Side-chain swaps in a nanobody against RelE

A proline at the start of a helix marked the site where a nanobody was modelled against mRNA interferase RelE from the Terrabacteria group. All structures and binding outcomes described here came from a prediction model, and none was measured in an assay.

Target sequence: MNYQINFIPEALTDMKKLDHSVRPQVVKGIQKVSQNPVSIYQGGYGKPLGNKDDSNLTGLFKIKFRGIGIRVVYSVEEKQGVMTIIIVSVRADNQVYQEASKRKSKHNL

Starting nanobody: QVQLVESGGGLVQPGGSLRLSCAASGFSFSSNPNNWIGWFRQAPGQGLEAVAAITGSGSRTYYADSVKGRFTISRDNSKNTLYLQMNSLRAEDTAVYYCAAVSYVSILSGRLKVYWGQGTLVTVSS

The predicted pose of the binder on its target:
């Protein structure tokens, strides 16, 4: 089941800032996950984020691109079949998750 | 061939208003109702900032905190055109403004493309 992929506006700027050499790999990985983006505990590809490091990340999932050091955070609206990209980051620290929480709240995700 | 063309930029005094337009060709906003189309800006020496956006269906809108209450995004589906009404302009709004949209290129490959216009310069100065 392929979910429709949406990017919030801030995530579009993230994608534009990516090095051209790695952008295709990130897009391909997002497209693979969109085939079943729900939690791994439901049989999907989604690795859940919880309320860790004083950030509200409930309902969010991550994709790690280990070879290029990029993290993607997304949410899922199962009934609508929509996968929403919240952040694409070259960082792998708590700043990424704090920013993801901020964006989540701003977009009521 | 997808094309986004911005217009309406120019020189304006602080407190003034401008209306930007983005004419789209090669795709329809309504074909992708959940995908975002919007306005982005880049001031000299600064990073790209998302300013305002609207979904293809018009069901959701986004505004950066720095522009809320001053800028209004809208669209006209019959003209396939996106607008940004900018009121109460400030010097910090000076930037090149770009229109951008997301579209699917091929359903079989699942490829997404983000299309960007060439930009229109807005200068807010006394």

Numbering ran sequentially along each chain, without an antibody scheme. The proline, target Pro9, lay among binder Trp36, Phe40, Ala50, Ala53 and Tyr62, while the binder's CDR1 and CDR3 loops met the target strand from Gln4 to Phe7. Every swap was made in the binder, and each variant was compared with the parent, the best design up to that point.

Round 1 made p.Tyr62Arg in CDR2, where the tyrosine rested against target Pro9, Glu10, Lys106 and His107 and hydrogen-bonded to Glu10. Predicted affinity fell, and the parent stayed. The model could not place the variant reliably, but a flexible, charged chain was plausibly a poor substitute for a ring lying against proline.

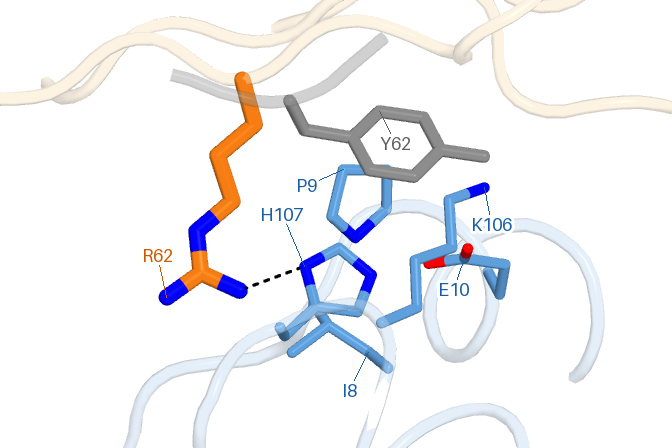
The p.Tyr62Arg swap, with the old side chain gray, the new one orange, and target residues including Pro9, Glu10 and Lys106 blue. Here and below, any dashes link polar atoms that lie close in one sampled model; the text counts only contacts that most of the models share.

Round 2 combined p.Ile107Ser + p.Arg111Asp + p.Leu112Phe in CDR3. Ile107 had no lasting target contact, Arg111 grazed target Gln31, and Leu112 lay against target Ile5 and Phe7. The variant came out far ahead in the prediction and became the parent. Ser107 and Asp111 remained peripheral, and binder Gly110 lost its backbone hydrogen bond to Gln31. Phe112 kept the strand contacts and also reached Val27, Ile30 and Gln31 on a target helix. Fuller coverage of this hydrophobic patch was the likeliest explanation, although the swaps were not separated here.

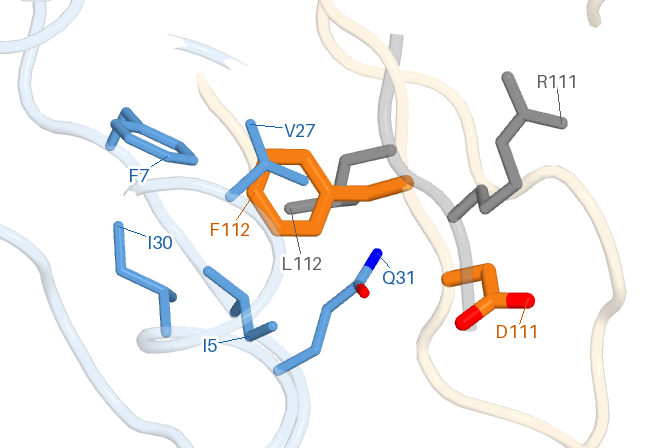
The p.Leu112Phe and p.Arg111Asp swaps beside target Ile5, Phe7, Val27, Ile30 and Gln31.

In round 3, p.Phe112Thr replaced the ring spanning that strand and helix. Predicted affinity dropped sharply, so phenylalanine was retained. No dependable pose emerged; threonine was probably too short and polar to cover the patch.

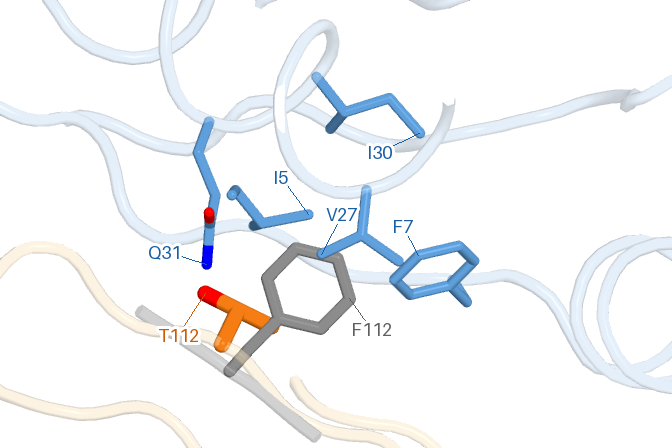
The p.Phe112Thr swap with target Ile5, Phe7, Val27 and Ile30.

Round 4 introduced p.Tyr104Lys in CDR3, where the tyrosine touched target Gln4 and hydrogen-bonded to the backbone of Ile5. The prediction hardly moved, and the parent was kept. Lys104 found no stable partner, while binder Val102 met target Leu12 and binder Asp111 settled against Gln31. Either the tyrosine's contacts mattered little or the new ones compensated.

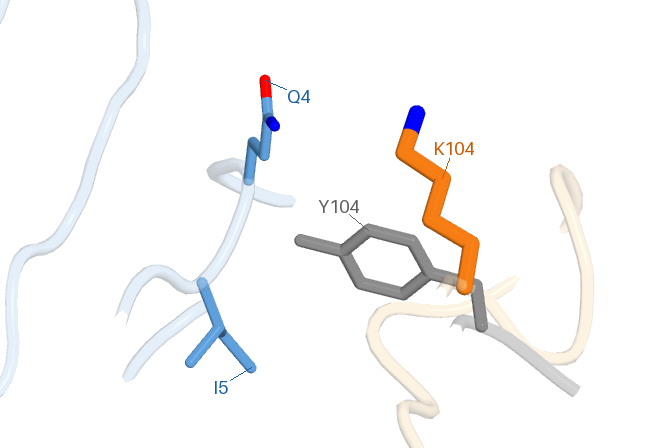
The p.Tyr104Lys swap near target Gln4 and Ile5.

Round 5 joined p.Pro33Arg + p.Tyr62Phe + p.Phe112Lys. Pro33 in CDR1 had no consistent contact, Tyr62 covered target Pro9 and its surroundings, and Phe112 occupied the hydrophobic patch. This variant was much less likely to bind, by the model, and was dropped. Its placement was uncertain. Putting lysine's charge among nonpolar residues could have been costly, though the other swaps may have contributed.

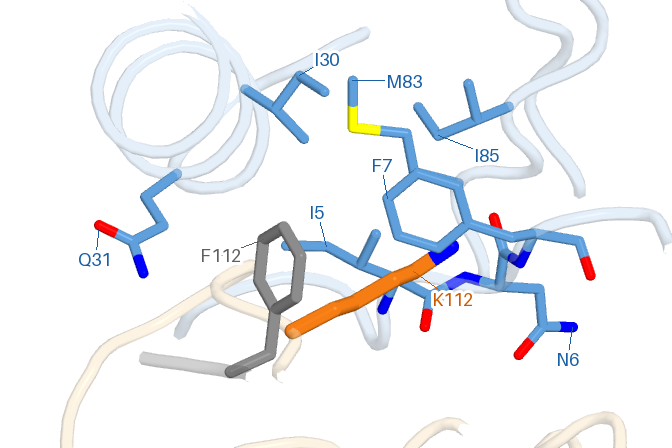
The p.Phe112Lys swap, laid onto the earlier design's pose, with target Ile5, Phe7 and Ile30.

Round 6 tested p.Phe112His alone, changing the ring that touched target Ile5, Phe7, Val27, Ile30 and Gln31. It underperformed heavily in silico, and Phe112 stayed. With no reliable pose to inspect, the inference was that a smaller, more polar ring suited this greasy surface poorly.

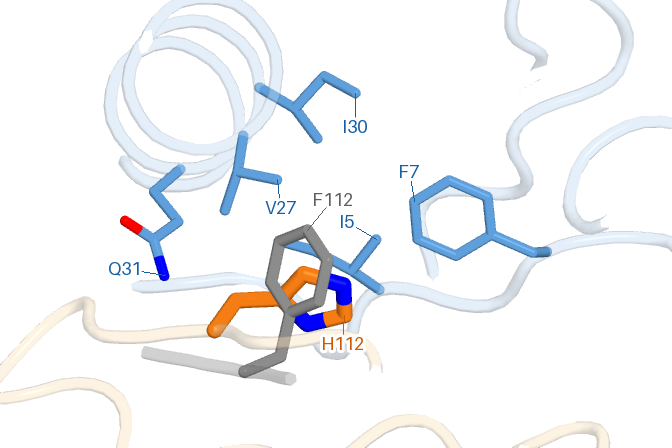
The p.Phe112His swap with target Ile5, Phe7, Val27 and Ile30.

Round 7 made p.Asn34Glu in CDR1, where the asparagine touched target Val82 and formed a backbone hydrogen bond with Asn6. Predicted affinity held roughly level, leaving the parent in place. Glu34 came near the like charge of target Glu77 but kept the backbone bond. That bond needed no particular side chain, which may explain the tolerance.

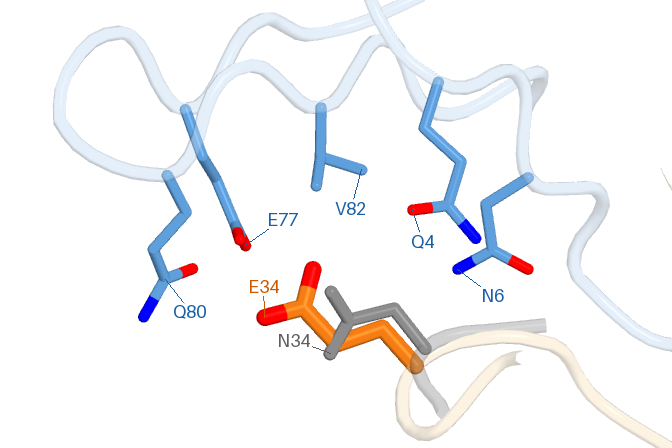
The p.Asn34Glu swap near target Asn6, Glu77 and Val82.

Round 8 brought p.Trp36Phe + p.Arg60Glu + p.Tyr62Trp. Trp36 in CDR1 lay against target Ile8 and Pro9, Arg60 in CDR2 hydrogen-bonded to the backbone of target His107, and Tyr62 touched both Pro9 and His107. The combination finished far behind in the prediction and was discarded. The model settled on no clear arrangement. Reshaped packing around Pro9 and the charge reversal were both possible causes.

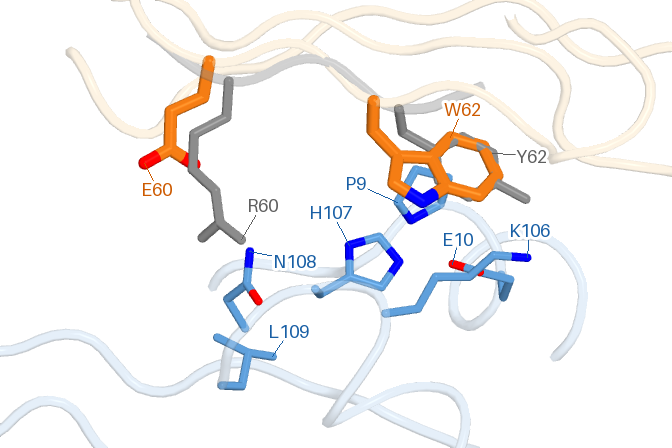
The p.Tyr62Trp and p.Arg60Glu swaps with target Pro9, Glu10, Lys106 and His107.

Round 9 applied p.Asn34Gly + p.Arg60Leu + p.Phe112Tyr to residues that met, respectively, target Asn6 and Val82, the His107 backbone, and the hydrophobic patch. Predicted affinity fell steeply, and the parent stood. Gly34 kept the backbone bond and Tyr112 touched the same residues as phenylalanine, but Leu60 had no steady partner and binder Trp36 lost target Ile8. A hydroxyl in nonpolar surroundings, a looser CDR1 or the missing contacts could each have mattered.

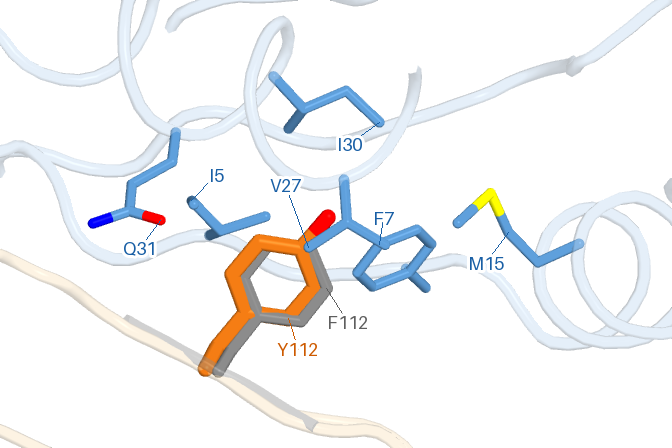
The p.Phe112Tyr swap with target Ile5, Phe7, Met15, Val27 and Ile30.

In round 10, p.Val114Ile lengthened a CDR3 side chain that touched target Leu12. Predicted affinity rose, and the variant became the parent. Ile114 kept Leu12 and reached target Phe7 and Met15 as well. Its extra carbon probably filled nonpolar space beside the patch covered by binder Phe112.

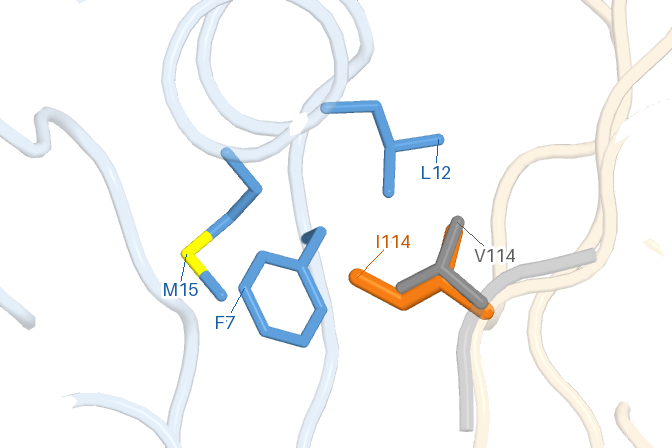
The p.Val114Ile swap beside target Phe7, Leu12 and Met15.

Round 11 made p.Asp111Arg, restoring the starting residue where aspartate only brushed target Gln31. The two designs were about even in silico, so Asp111 stayed. Arginine lay more fully against Gln31, yet either charge seemed acceptable, suggesting that this position had contributed little in round 2.

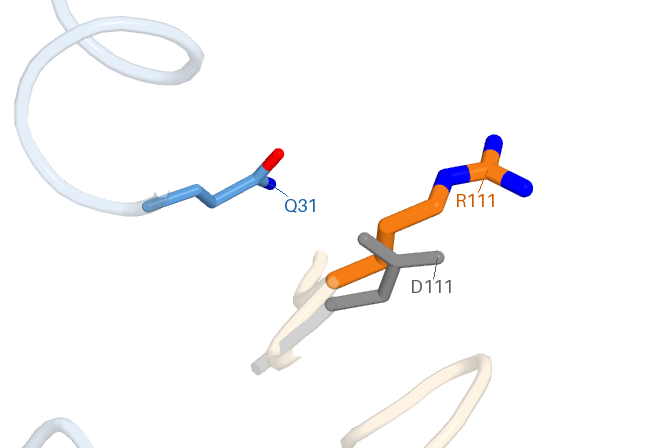
The p.Asp111Arg swap next to target Gln31.

Round 12 tried p.Tyr104Leu, removing a ring that touched target Gln4 and Ile5 and hydrogen-bonded to the latter's backbone. By the model, binding was about as likely as before, and the parent was unchanged. Leu104 retained only the Gln4 contact. As with lysine, the hydrogen bond appeared dispensable.

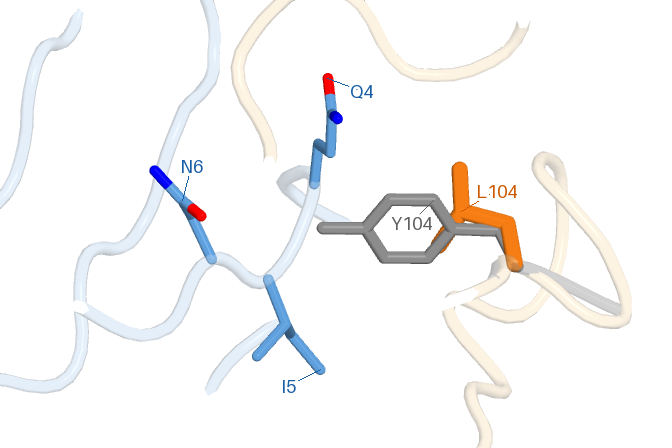
The p.Tyr104Leu swap along target Gln4, Ile5 and Asn6.

Round 13 introduced p.Trp36Tyr, where the tryptophan now contacted target Ile8, Pro9 and His107. The variant outperformed the parent in silico and replaced it. Tyr36 kept Ile8 and Pro9, while binder Asn34 gained a hydrogen bond to target Gln4 and binder Asn35 gained one to the Ile5 backbone. Binder Arg60 traded its His107 bond for a salt bridge with target Glu77. Tyrosine may have let CDR1 sit better along the strand while still covering the proline.

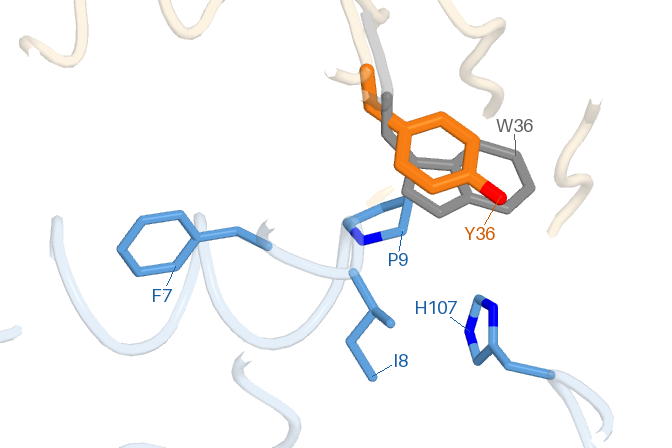
The p.Trp36Tyr swap with target Ile8, Pro9 and His107.

Round 14 made p.Ser106Leu at a CDR3 position without persistent target contact. Predicted affinity was essentially unchanged, and serine was kept. Leucine also found no partner, so its added hydrophobic surface presumably went unused.

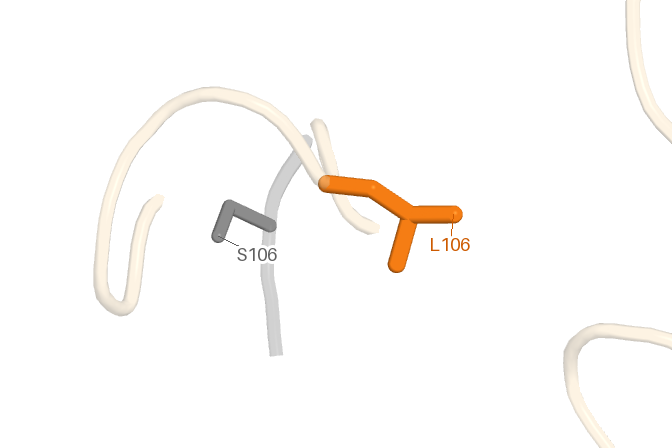
The p.Ser106Leu swap, with no target residue close enough to draw.

Round 15 grouped p.Leu108Asn + p.Ser109Gln + p.Asp111Leu in CDR3. Leu108 skimmed target Asn2, Ser109 made a backbone hydrogen bond to it, and Asp111 grazed Gln31. The variant roughly tied in the prediction and was not adopted. The new residues made only glancing contacts, and the salt bridge from binder Arg60 to target Glu77 disappeared. Neither that bridge nor the Asn2 bond seemed essential.

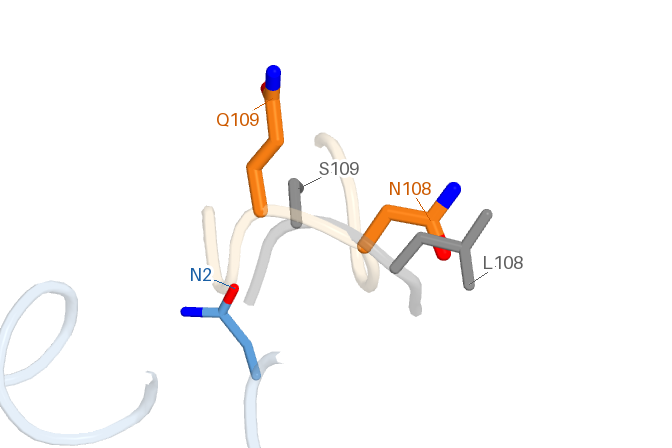
The p.Leu108Asn and p.Ser109Gln swaps near target Asn2.

Round 16 combined p.Ala53Trp + p.Arg60Lys + p.Tyr104Glu. Ala53 in CDR2 sat against target Pro9, Arg60 paired with Glu77, and Tyr104 met Gln4 and Ile5. The variant trailed by a wide margin in the prediction and was set aside. It had no trustworthy pose. Crowding of Pro9 by tryptophan was a reasonable suspicion, but that swap was never tested alone.

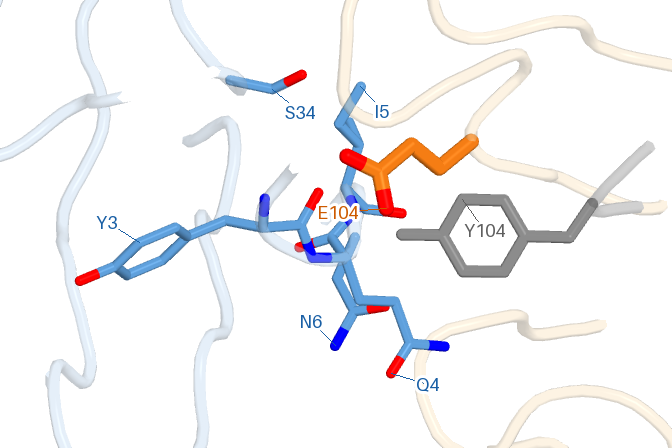
The p.Tyr104Glu swap, laid onto the earlier design's pose, with target Gln4, Ile5 and Asn6.

Round 17 made p.Asn35Val + p.Tyr36Trp + p.Ile114Lys. Asn35 hydrogen-bonded to target Gln4, Asn6 and the Ile5 backbone, Tyr36 covered Ile8 and Pro9, and Ile114 touched Phe7, Leu12 and Met15. Predicted affinity fell greatly, and the parent remained. The model could not position this variant with confidence. Valine's lack of side-chain hydrogen bonds and lysine's charge on a nonpolar surface may have compounded the return to the less favored tryptophan.

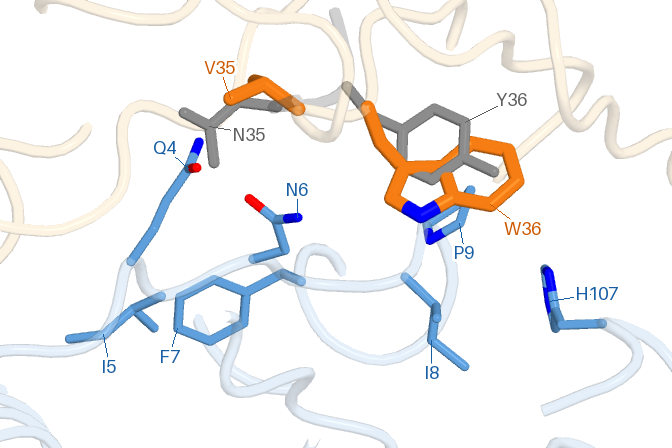
The p.Tyr36Trp and p.Asn35Val swaps with target Gln4, Asn6, Ile8 and Pro9.

The best design overall was the parent from round 13, carrying p.Trp36Tyr + p.Ile107Ser + p.Arg111Asp + p.Leu112Phe + p.Val114Ile. It came out far ahead of the start in the prediction, with a confidently modelled interface.

Final nanobody: QVQLVESGGGLVQPGGSLRLSCAASGFSFSSNPNNYIGWFRQAPGQGLEAVAAITGSGSRTYYADSVKGRFTISRDNSKNTLYLQMNSLRAEDTAVYYCAAVSYVSSLSGDFKIYWGQGTLVTVSS

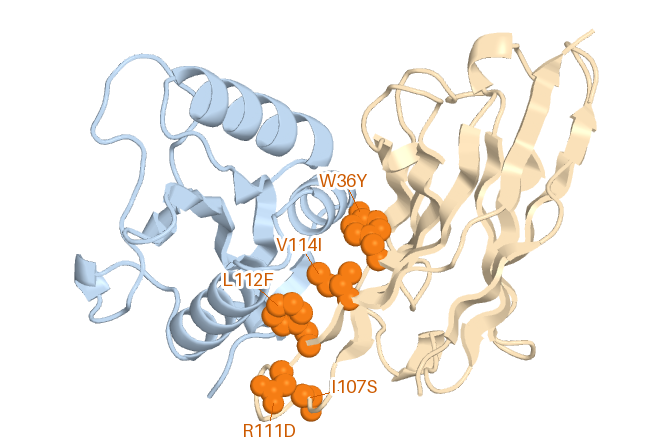
The whole final complex, with the target pale blue, the binder pale orange, and side chains that differ from the start as orange spheres.

The predictions favored a binder that covered the target's nonpolar surface around Phe7, with phenylalanine at binder position 112 bridging strand and helix and isoleucine at 114 reaching target Leu12 and Met15. Around target Pro9, they favored tyrosines at binder positions 36 and 62, alongside the small Ala50 and Ala53. Binder Asn34 and Asn35 supplied hydrogen bonds along the target strand. Framework Phe40, Leu48 and Trp116 lined the helix carrying target Thr13 and Lys16, and binder Asp65 paired with target Lys106, though these framework residues were never varied.

Binder positions 34, 104, 106, 108, 109 and 111 accepted some swaps with little predicted effect. The clearest things to avoid were threonine or histidine at 112 and arginine at 62. Lysine at 112 or 114, tyrosine at 112 and bulk at 53 were also suspect, but were disfavored by the model only in combination with other swaps.